The target is a DUF493 domain-containing protein from Cytophagales, or possibly one domain of it. Its site spans helices, strands and loops, with hydrophobic side chains beside exposed backbone and polar groups. The binder is a nanobody, and both chains are numbered sequentially, not by an antibody scheme.

Target: MGTEEFYASLRQKLEETNQYPVMYMFKFIVPTLTNKAAEVTALFGKDANITSRQSSNGKFTSITVRLVMLSSDEIIEKYQQVGKIEGVIML

Starting nanobody: QVQLVESGGGLVQPGGSLRLSCAASGFDFTRMAPNWYRQVPGQGLEWVTSIGPFGFASYADSVKGRFTVSRDNPKSTVSLQMNSLKPEDTGVYYCMAIDVDDFDQLHWGQGTQVTVSS

A model of the two together, with the target as the first chain:
Amino acid sequence: MGTEEFYASLRQKLEETNQYPVMYMFKFIVPTLTNKAAEVTALFGKDANITSRQSSNGKFTSITVRLVMLSSDEIIEKYQQVGKIEGVIML
Amino acid sequence: QVQLVESGGGLVQPGGSLRLSCAASGFDFTRMAPNWYRQVPGQGLEWVTSIGPFGFASYADSVKGRFTVSRDNPKSTVSLQMNSLKPEDTGVYYCMAIDVDDFDQLHWGQGTQVTVSS
């Protein structure tokens, strides 16, 4: 499934399963020591609730972002922005 | 017991295509985030791509537009379609999977050789 086809399918599912505005939860995993957590959090505004947790060996950081999203397009734009960050795993 | 087995490597001319596959067993594949890494001769491991449990893919800048990662949950496989291959893509490609709920646990395959040469 190509990237455009994946996001078209995701948009449909987001429209079917949510009413907007919605409290949406993003979850990501990034390498700890490459400043990637800061890159992720910089893509979200002051209204986002951001929490993080390191793996027990300290090599990876899990980031949870809770934010009210106004549309499926906004959610998709965030995934596309975060997806440019090297080493990111989008959950 | 978790196992990852890569296949599909080989010798190909520049501009050609290969499709790598990684078969997973011994684990609930739906909780895995597979990754592809490559080791270029004389260099360390380079991250190539990740695909999350729900299908979100991310790519290194050097492979964007040329490589496509996909997953097939019923078959417990992840695939990497590599198009427009360059000599710089030569290396050993490793499948790595991380459990998204226990992300200290990394599982690695044995690797498959990709050689791009005229």

All structures here were modelled, so every effect on binding is a prediction, not a measurement. Each candidate mutated the nanobody and was compared with the incumbent, the best design so far.

## Candidate 1

The first candidate was p.Asn35Phe/p.Gly52Ile/p.Phe56Ile/p.Phe103Thr. Asn35 and Gly52 had grazed target Ile89 and Met90, respectively. Phe56, in CDR2, had nestled among target Phe6, Tyr7, Leu10, Tyr79 and Met90, while Phe103, in CDR3, had covered target Ile29, Arg53 to Ser55 and Phe60 to Ser62. It ranked far worse, with no reliable binding mode. Losing both rings may have cost too much hydrophobic packing, but no mutation was isolated.

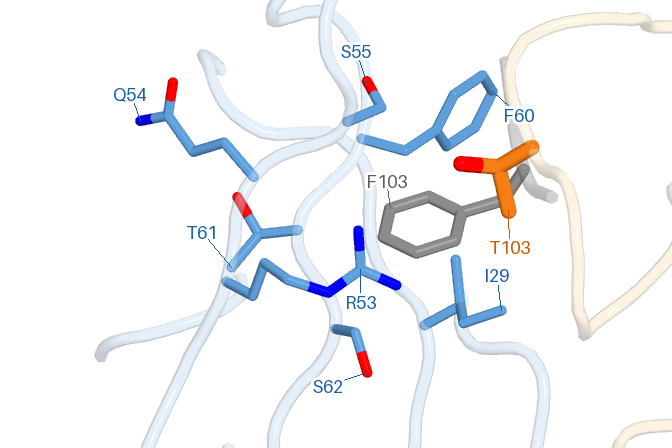
p.Phe103Thr overlaid on the earlier pose near target Ile29 and Phe60, with the old side chain gray, the new one orange and target residues blue. Each close-up shows one of several predicted models, with close polar atoms joined by dashes; the discussion ignores those that don't recur across predictions.

## Candidate 2

In p.Ser50Lys/p.Asp104Leu, Ser50 of CDR2 had brushed target Val88 and Ile89, and Asp104 of CDR3 had hydrogen-bonded to the target's Ser55–Asn57 loop. This scored far below the incumbent and could not be placed with confidence. Leucine's side chain cannot hydrogen-bond and lysine is long and charged, so either could have been responsible.

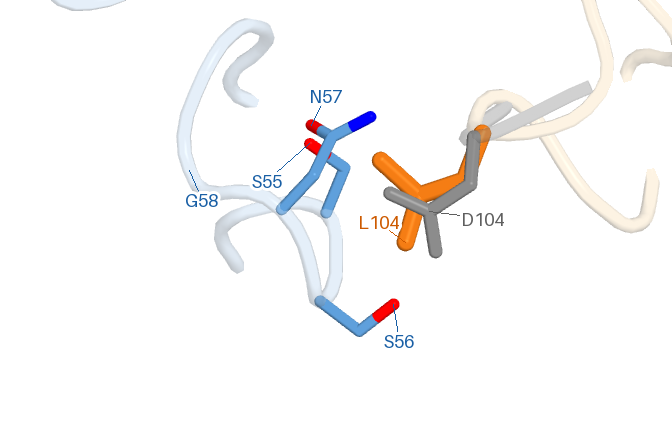
p.Asp104Leu overlaid on the earlier pose beside target Ser55, Ser56 and Asn57.

## Candidate 3

Next, p.Phe56Tyr/p.Val100Met changed the ring in the target's aromatic pocket and a CDR3 valine resting on target Leu91. Predicted binding was much weaker. The pose was uncertain, leaving no contacts to distinguish the added hydroxyl from the longer methionine.

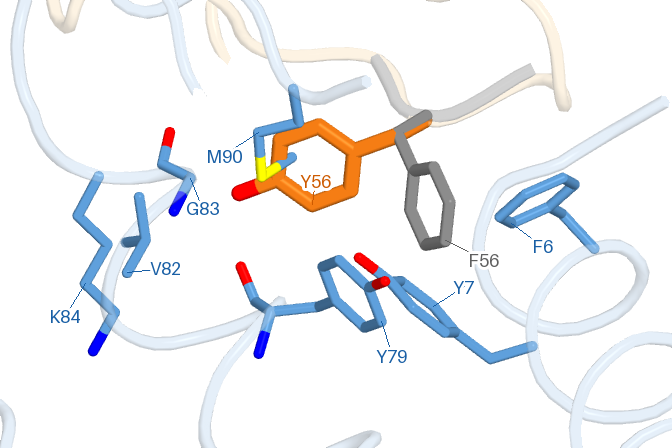
p.Phe56Tyr overlaid on the earlier pose near target Phe6, Tyr7, Tyr79 and Met90.

## Candidate 4

Here p.Phe56Tyr stood alone, altering the ring held by target Phe6, Tyr7, Leu10, Tyr79 and Met90. It ranked far worse, again without a dependable pose. One hydroxyl was enough, which suggests that the pocket offered it no room or no hydrogen-bonding partner.

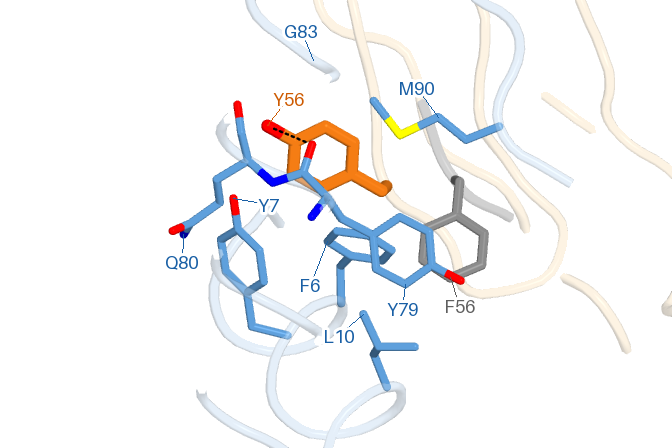
p.Phe56Tyr with target Phe6, Tyr7, Leu10, Tyr79 and Met90.

## Candidate 5

The single mutation p.Gly52Tyr replaced a CDR2 glycine that had just reached target Met90. The candidate scored far below the incumbent, and no trustworthy complex emerged. Glycine probably allowed a close approach or a backbone shape that tyrosine could not.

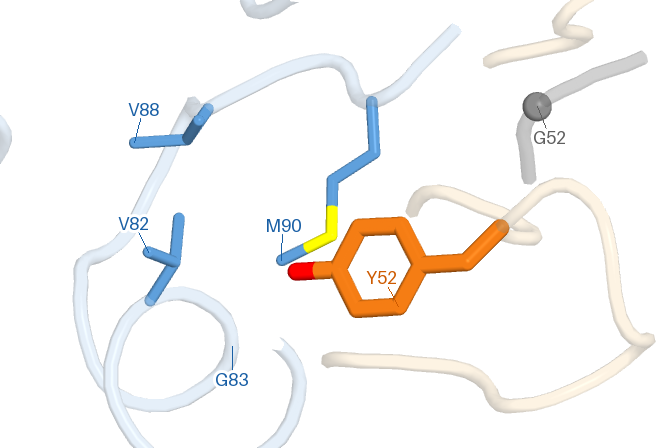
p.Gly52Tyr near target Val82, Gly83, Val88 and Met90.

## Candidate 6

With p.Gly55Tyr/p.Phe56Lys, CDR2 exchanged a glycine skimming target Phe6 and the pocket phenylalanine next to it. The result ranked far worse and had no settled pose. Burying a charge among hydrophobic residues is expected to be costly, though the tyrosine may also have distorted the loop.

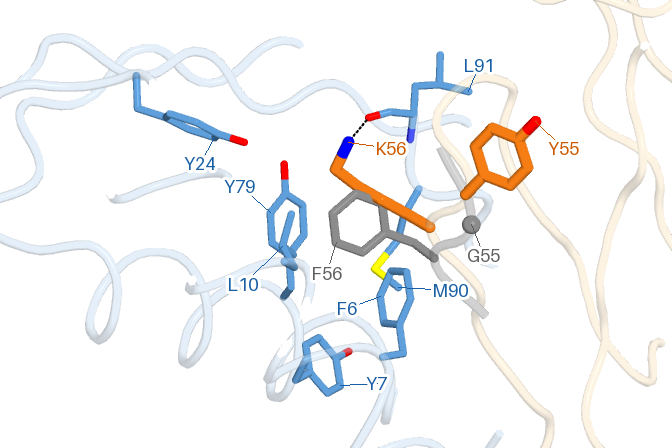
p.Gly55Tyr/p.Phe56Lys near target Phe6, Tyr7, Leu10 and Tyr79.

## Candidate 7

In CDR3, p.Asp101Glu lengthened an acid that had made only glancing contact with target Arg53. It ranked better and became the incumbent. Glu101 made no persistent contact with the target, so the contacts did not explain the gain.

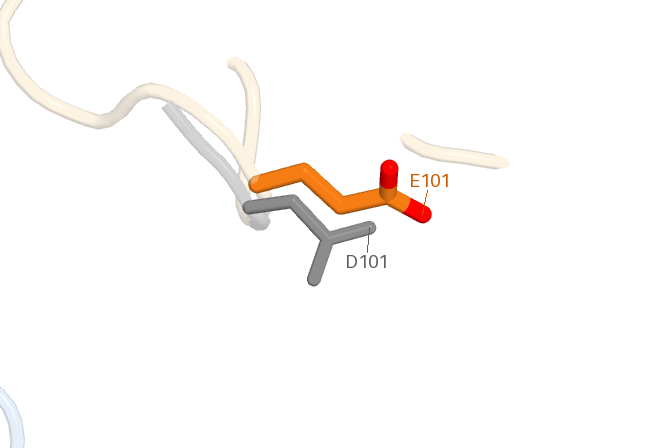
p.Asp101Glu, with no target residue close enough to be drawn.

## Candidate 8

For p.Phe54Glu/p.Leu106Glu, Phe54 of CDR2 had by now only brushed target Phe6 and Leu91, and Leu106 of CDR3 had leaned on target Phe60. The pair scored above the incumbent and was carried forward. Glu54 stayed marginal, while Glu106 kept the Phe60 contact and formed a salt bridge with target Lys59. Binder Asp104 lost a hydrogen bond to target Asn57. The charge pairing may have helped, but neither mutation was tested alone.

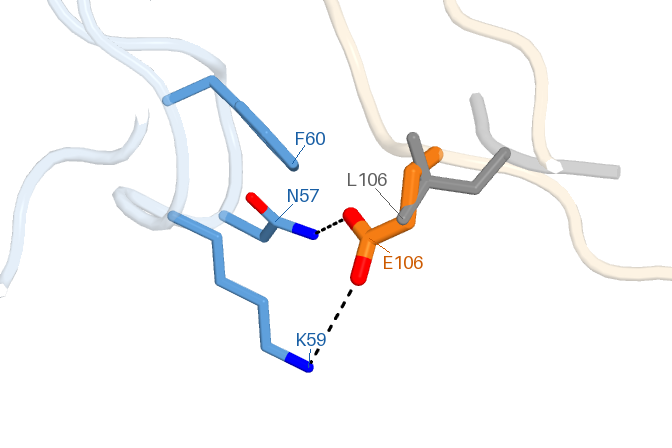
p.Leu106Glu beside target Asn57, Lys59 and Phe60.

## Candidate 9

Then came p.Asn35Gly/p.Ser58Thr/p.Ile98Gly/p.Val100Tyr. Asn35 had grazed target Ile89, and Ser58 had touched target Gly83 and hydrogen-bonded to the Val88 backbone. Ile98 had met target Phe60, and Val100 target Ile29 and Leu91. The candidate was predicted to bind far more weakly. Thr58 kept the hydrogen bond, but neither glycine held a contact, Tyr100 lost Ile29, and binder Ala33 left target Ile89. The lost packing probably outweighed gains such as a salt bridge from binder Glu54 to target Lys13.

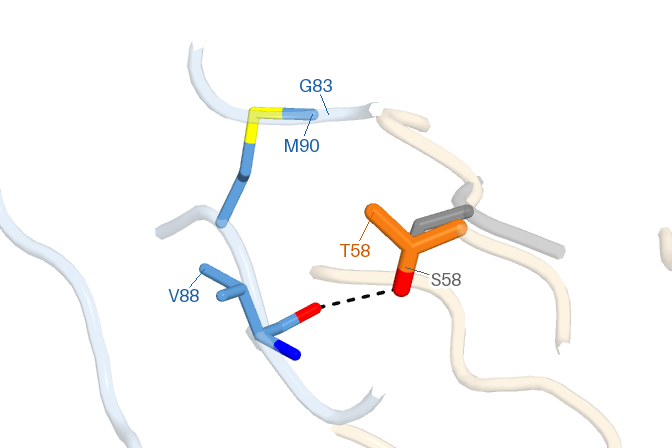
p.Ser58Thr with target Gly83, Val88 and Met90.

## Candidate 10

In p.Ala57Thr/p.Phe103Leu, Ala57 of CDR2 had lightly touched target Met90, and Phe103 had spread from target Ile29 and Phe60 to the Arg53–Ser55 stretch. This ranked better and took over as incumbent. Thr57 brushed target Thr3 and Met90, Leu103 kept Ile29 and Phe60, and binder Asp104 regained its bond to target Asn57. A smaller hydrophobe may have let CDR3 settle, although Thr57 could also have contributed.

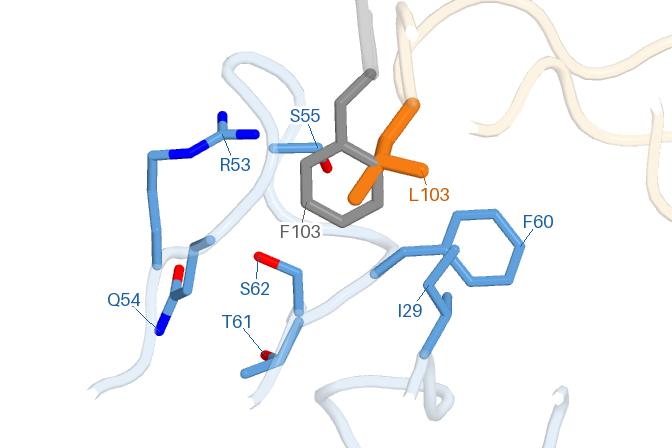
p.Phe103Leu with target Ile29, Arg53, Ser55 and Phe60.

## Candidate 11

Both residues changed by p.Ile98Leu/p.Glu106Arg had touched target Phe60, and Glu106 had also paired with target Lys59. The candidate scored below the incumbent. Leu98 added target Ile29 and Arg106 retained Phe60, but the salt bridge vanished and binder Ser58 left target Gly83. Repulsion between arginine and Lys59 was a plausible cause.

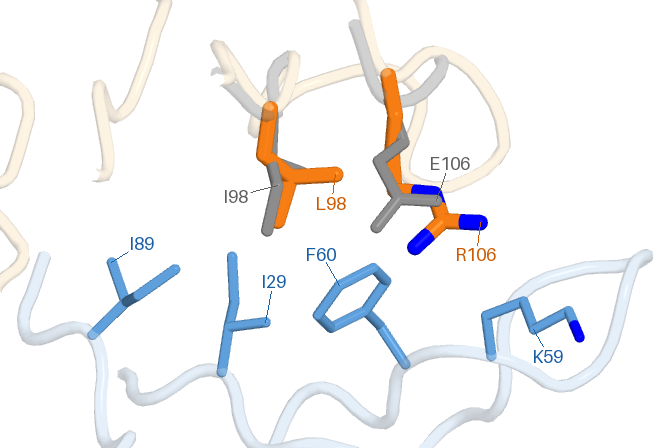
p.Ile98Leu/p.Glu106Arg near target Ile29, Lys59 and Phe60.

## Candidate 12

Under p.Asn35Tyr/p.Gly55Ser/p.Phe56Ile/p.Ile98Val, the outgoing Asn35 and Gly55 had skimmed target Ile89 and Phe6, respectively, Phe56 had filled the pocket, and Ile98 had met target Phe60. It ranked far worse. Tyr35 gained a hydrogen bond to the target Gly87 backbone, and Ser55 and Val98 kept their predecessors' contacts. Ile56, however, no longer reached target Tyr7, Leu10 or Leu91, so an underfilled pocket was the likeliest explanation.

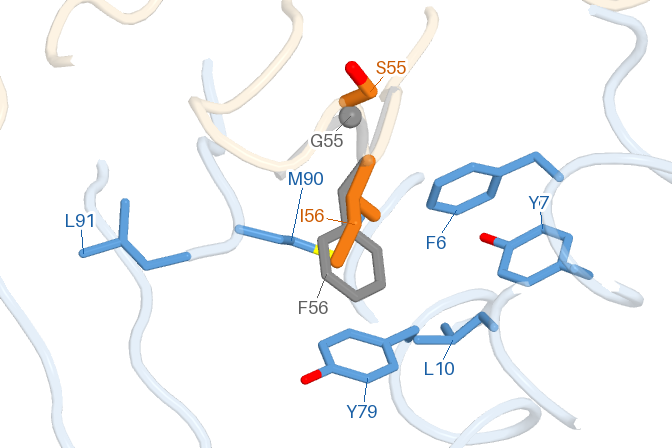
p.Gly55Ser/p.Phe56Ile among target Phe6, Tyr7, Leu10, Tyr79 and Leu91.

## Candidate 13

The pair p.Ser50Gly/p.Phe56Trp removed a serine that had grazed target Gly87 to Ile89 and enlarged the ring in the pocket. Binding was predicted to be much weaker. Trp56 kept most pocket contacts but lost target Leu91, Gly50 touched nothing consistently, and binder Glu106 left target Phe60. The larger ring may have shifted the nanobody, or glycine may have loosened CDR2.

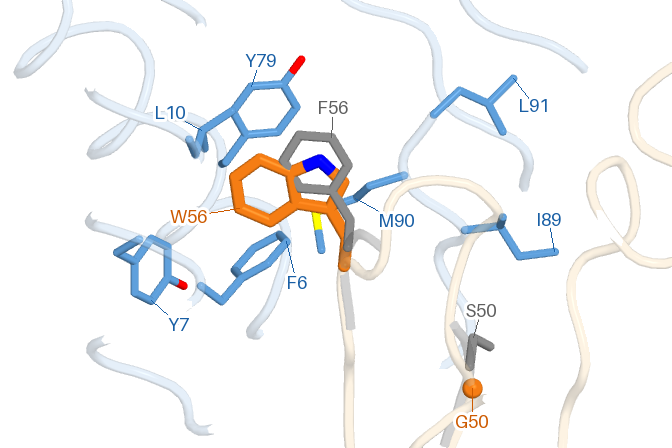
p.Ser50Gly/p.Phe56Trp with target Phe6, Tyr7, Tyr79, Ile89 and Leu91.

## Candidate 14

In p.Pro34Met/p.Ser58Asn/p.Ile98Leu/p.Gln105Asp, Pro34 and Gln105 had made no lasting target contact. Ser58 had touched target Gly83 and bonded to the Val88 backbone, and Ile98 had rested on target Phe60. The candidate scored above the incumbent, and all four mutations were kept.

Asn58 hydrogen-bonded to the backbones of target Ile85 and Val88, and Leu98 bridged target Ile29 and Phe60, while Met34 and Asp105 remained out of contact. Binder Asp61 gained a backbone hydrogen bond with target Glu86 despite their like charges, and Glu106 left Phe60. The amide's extra reach plausibly helped, but credit could not be assigned, and Leu98 had also appeared in a candidate that ranked worse.

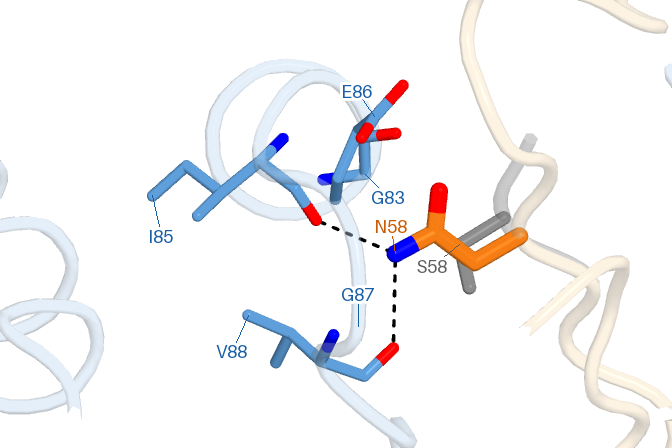
p.Ser58Asn beside target Gly83, Ile85 and Val88.

## Candidate 15

With p.Gly55Asn/p.Phe56Pro/p.Leu98Gly/p.Glu106Lys, the nanobody exchanged the glycine by target Phe6, the pocket ring, the leucine on target Ile29 and Phe60, and the partner of target Lys59. It ranked far worse and yielded no credible pose. Lost hydrophobic packing, a constrained CDR2 backbone and charge repulsion could all have contributed.

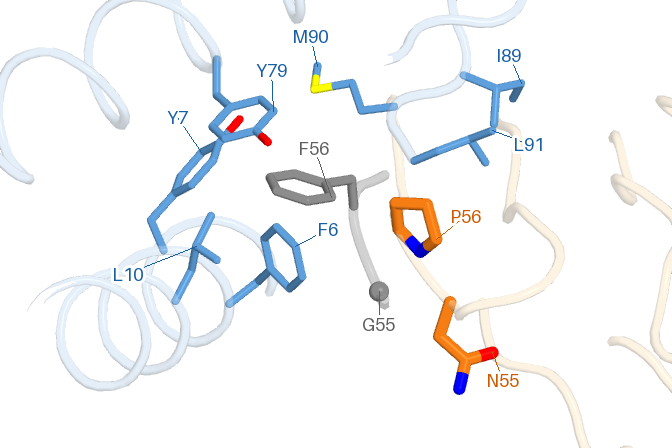
p.Gly55Asn/p.Phe56Pro near target Phe6, Tyr7, Leu10 and Tyr79.

## Candidate 16

On its own, p.Glu106Val replaced the acid paired with target Lys59. It scored about level with the incumbent, which stayed. Val106 only brushed target Phe60, and binder Leu103 picked up target Ser55. The salt bridge was apparently dispensable, perhaps because it added little or because small packing gains offset its loss.

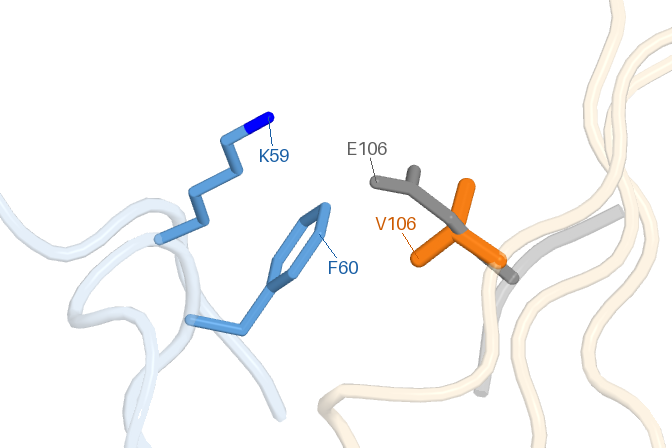
p.Glu106Val near target Lys59 and Phe60.

## The final design and what the site favors

Candidate 14 was the best overall. It ranked far better than the starting nanobody, had a confidently predicted interface, and carried p.Pro34Met/p.Phe54Glu/p.Ala57Thr/p.Ser58Asn/p.Ile98Leu/p.Asp101Glu/p.Phe103Leu/p.Gln105Asp/p.Leu106Glu.

Final nanobody: QVQLVESGGGLVQPGGSLRLSCAASGFDFTRMAMNWYRQVPGQGLEWVTSIGPEGFTNYADSVKGRFTVSRDNPKSTVSLQMNSLKPEDTGVYYCMALDVEDLDDEHWGQGTQVTVSS

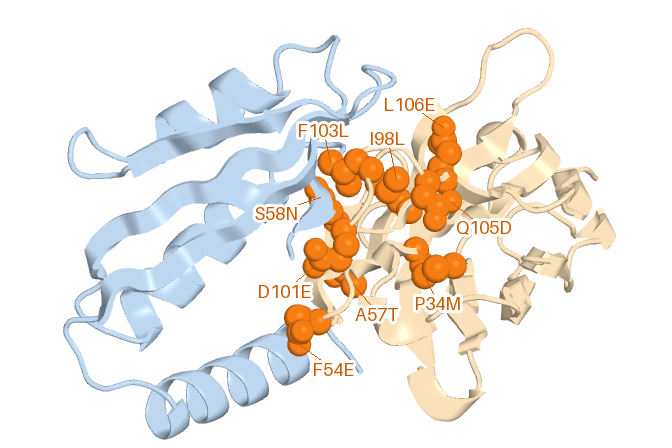
The final complex, with the target pale blue, the binder pale orange and side chains that differ from the start as orange spheres.

The predictions favor, above all, phenylalanine at binder position 56, in the pocket of target Phe6, Tyr7, Leu10, Tyr79 and Met90. Every candidate that replaced it ranked far worse, although only tyrosine was tested alone. Nearby, they favor glycine over bulk at binder 52 and a hydrogen-bonding side chain such as asparagine at 58, facing the target Ile85 and Val88 backbone. Binder Ala33, Trp47 and Pro53 supplied further packing along target Glu86 to Leu91.

In CDR3, the predictions favor medium-sized aliphatic residues at 98, 100 and 103 over target Ile29, Phe60 and Leu91, with Asp104 hydrogen-bonding to the target's Ser55–Asn57 loop, though these preferences rest on combined mutations. Binder 106 accepted glutamate or valine. The models argue against a positive charge there beside target Lys59, against stripping the hydrophobic CDR3 contacts, and most clearly against a hydroxyl on the pocket ring.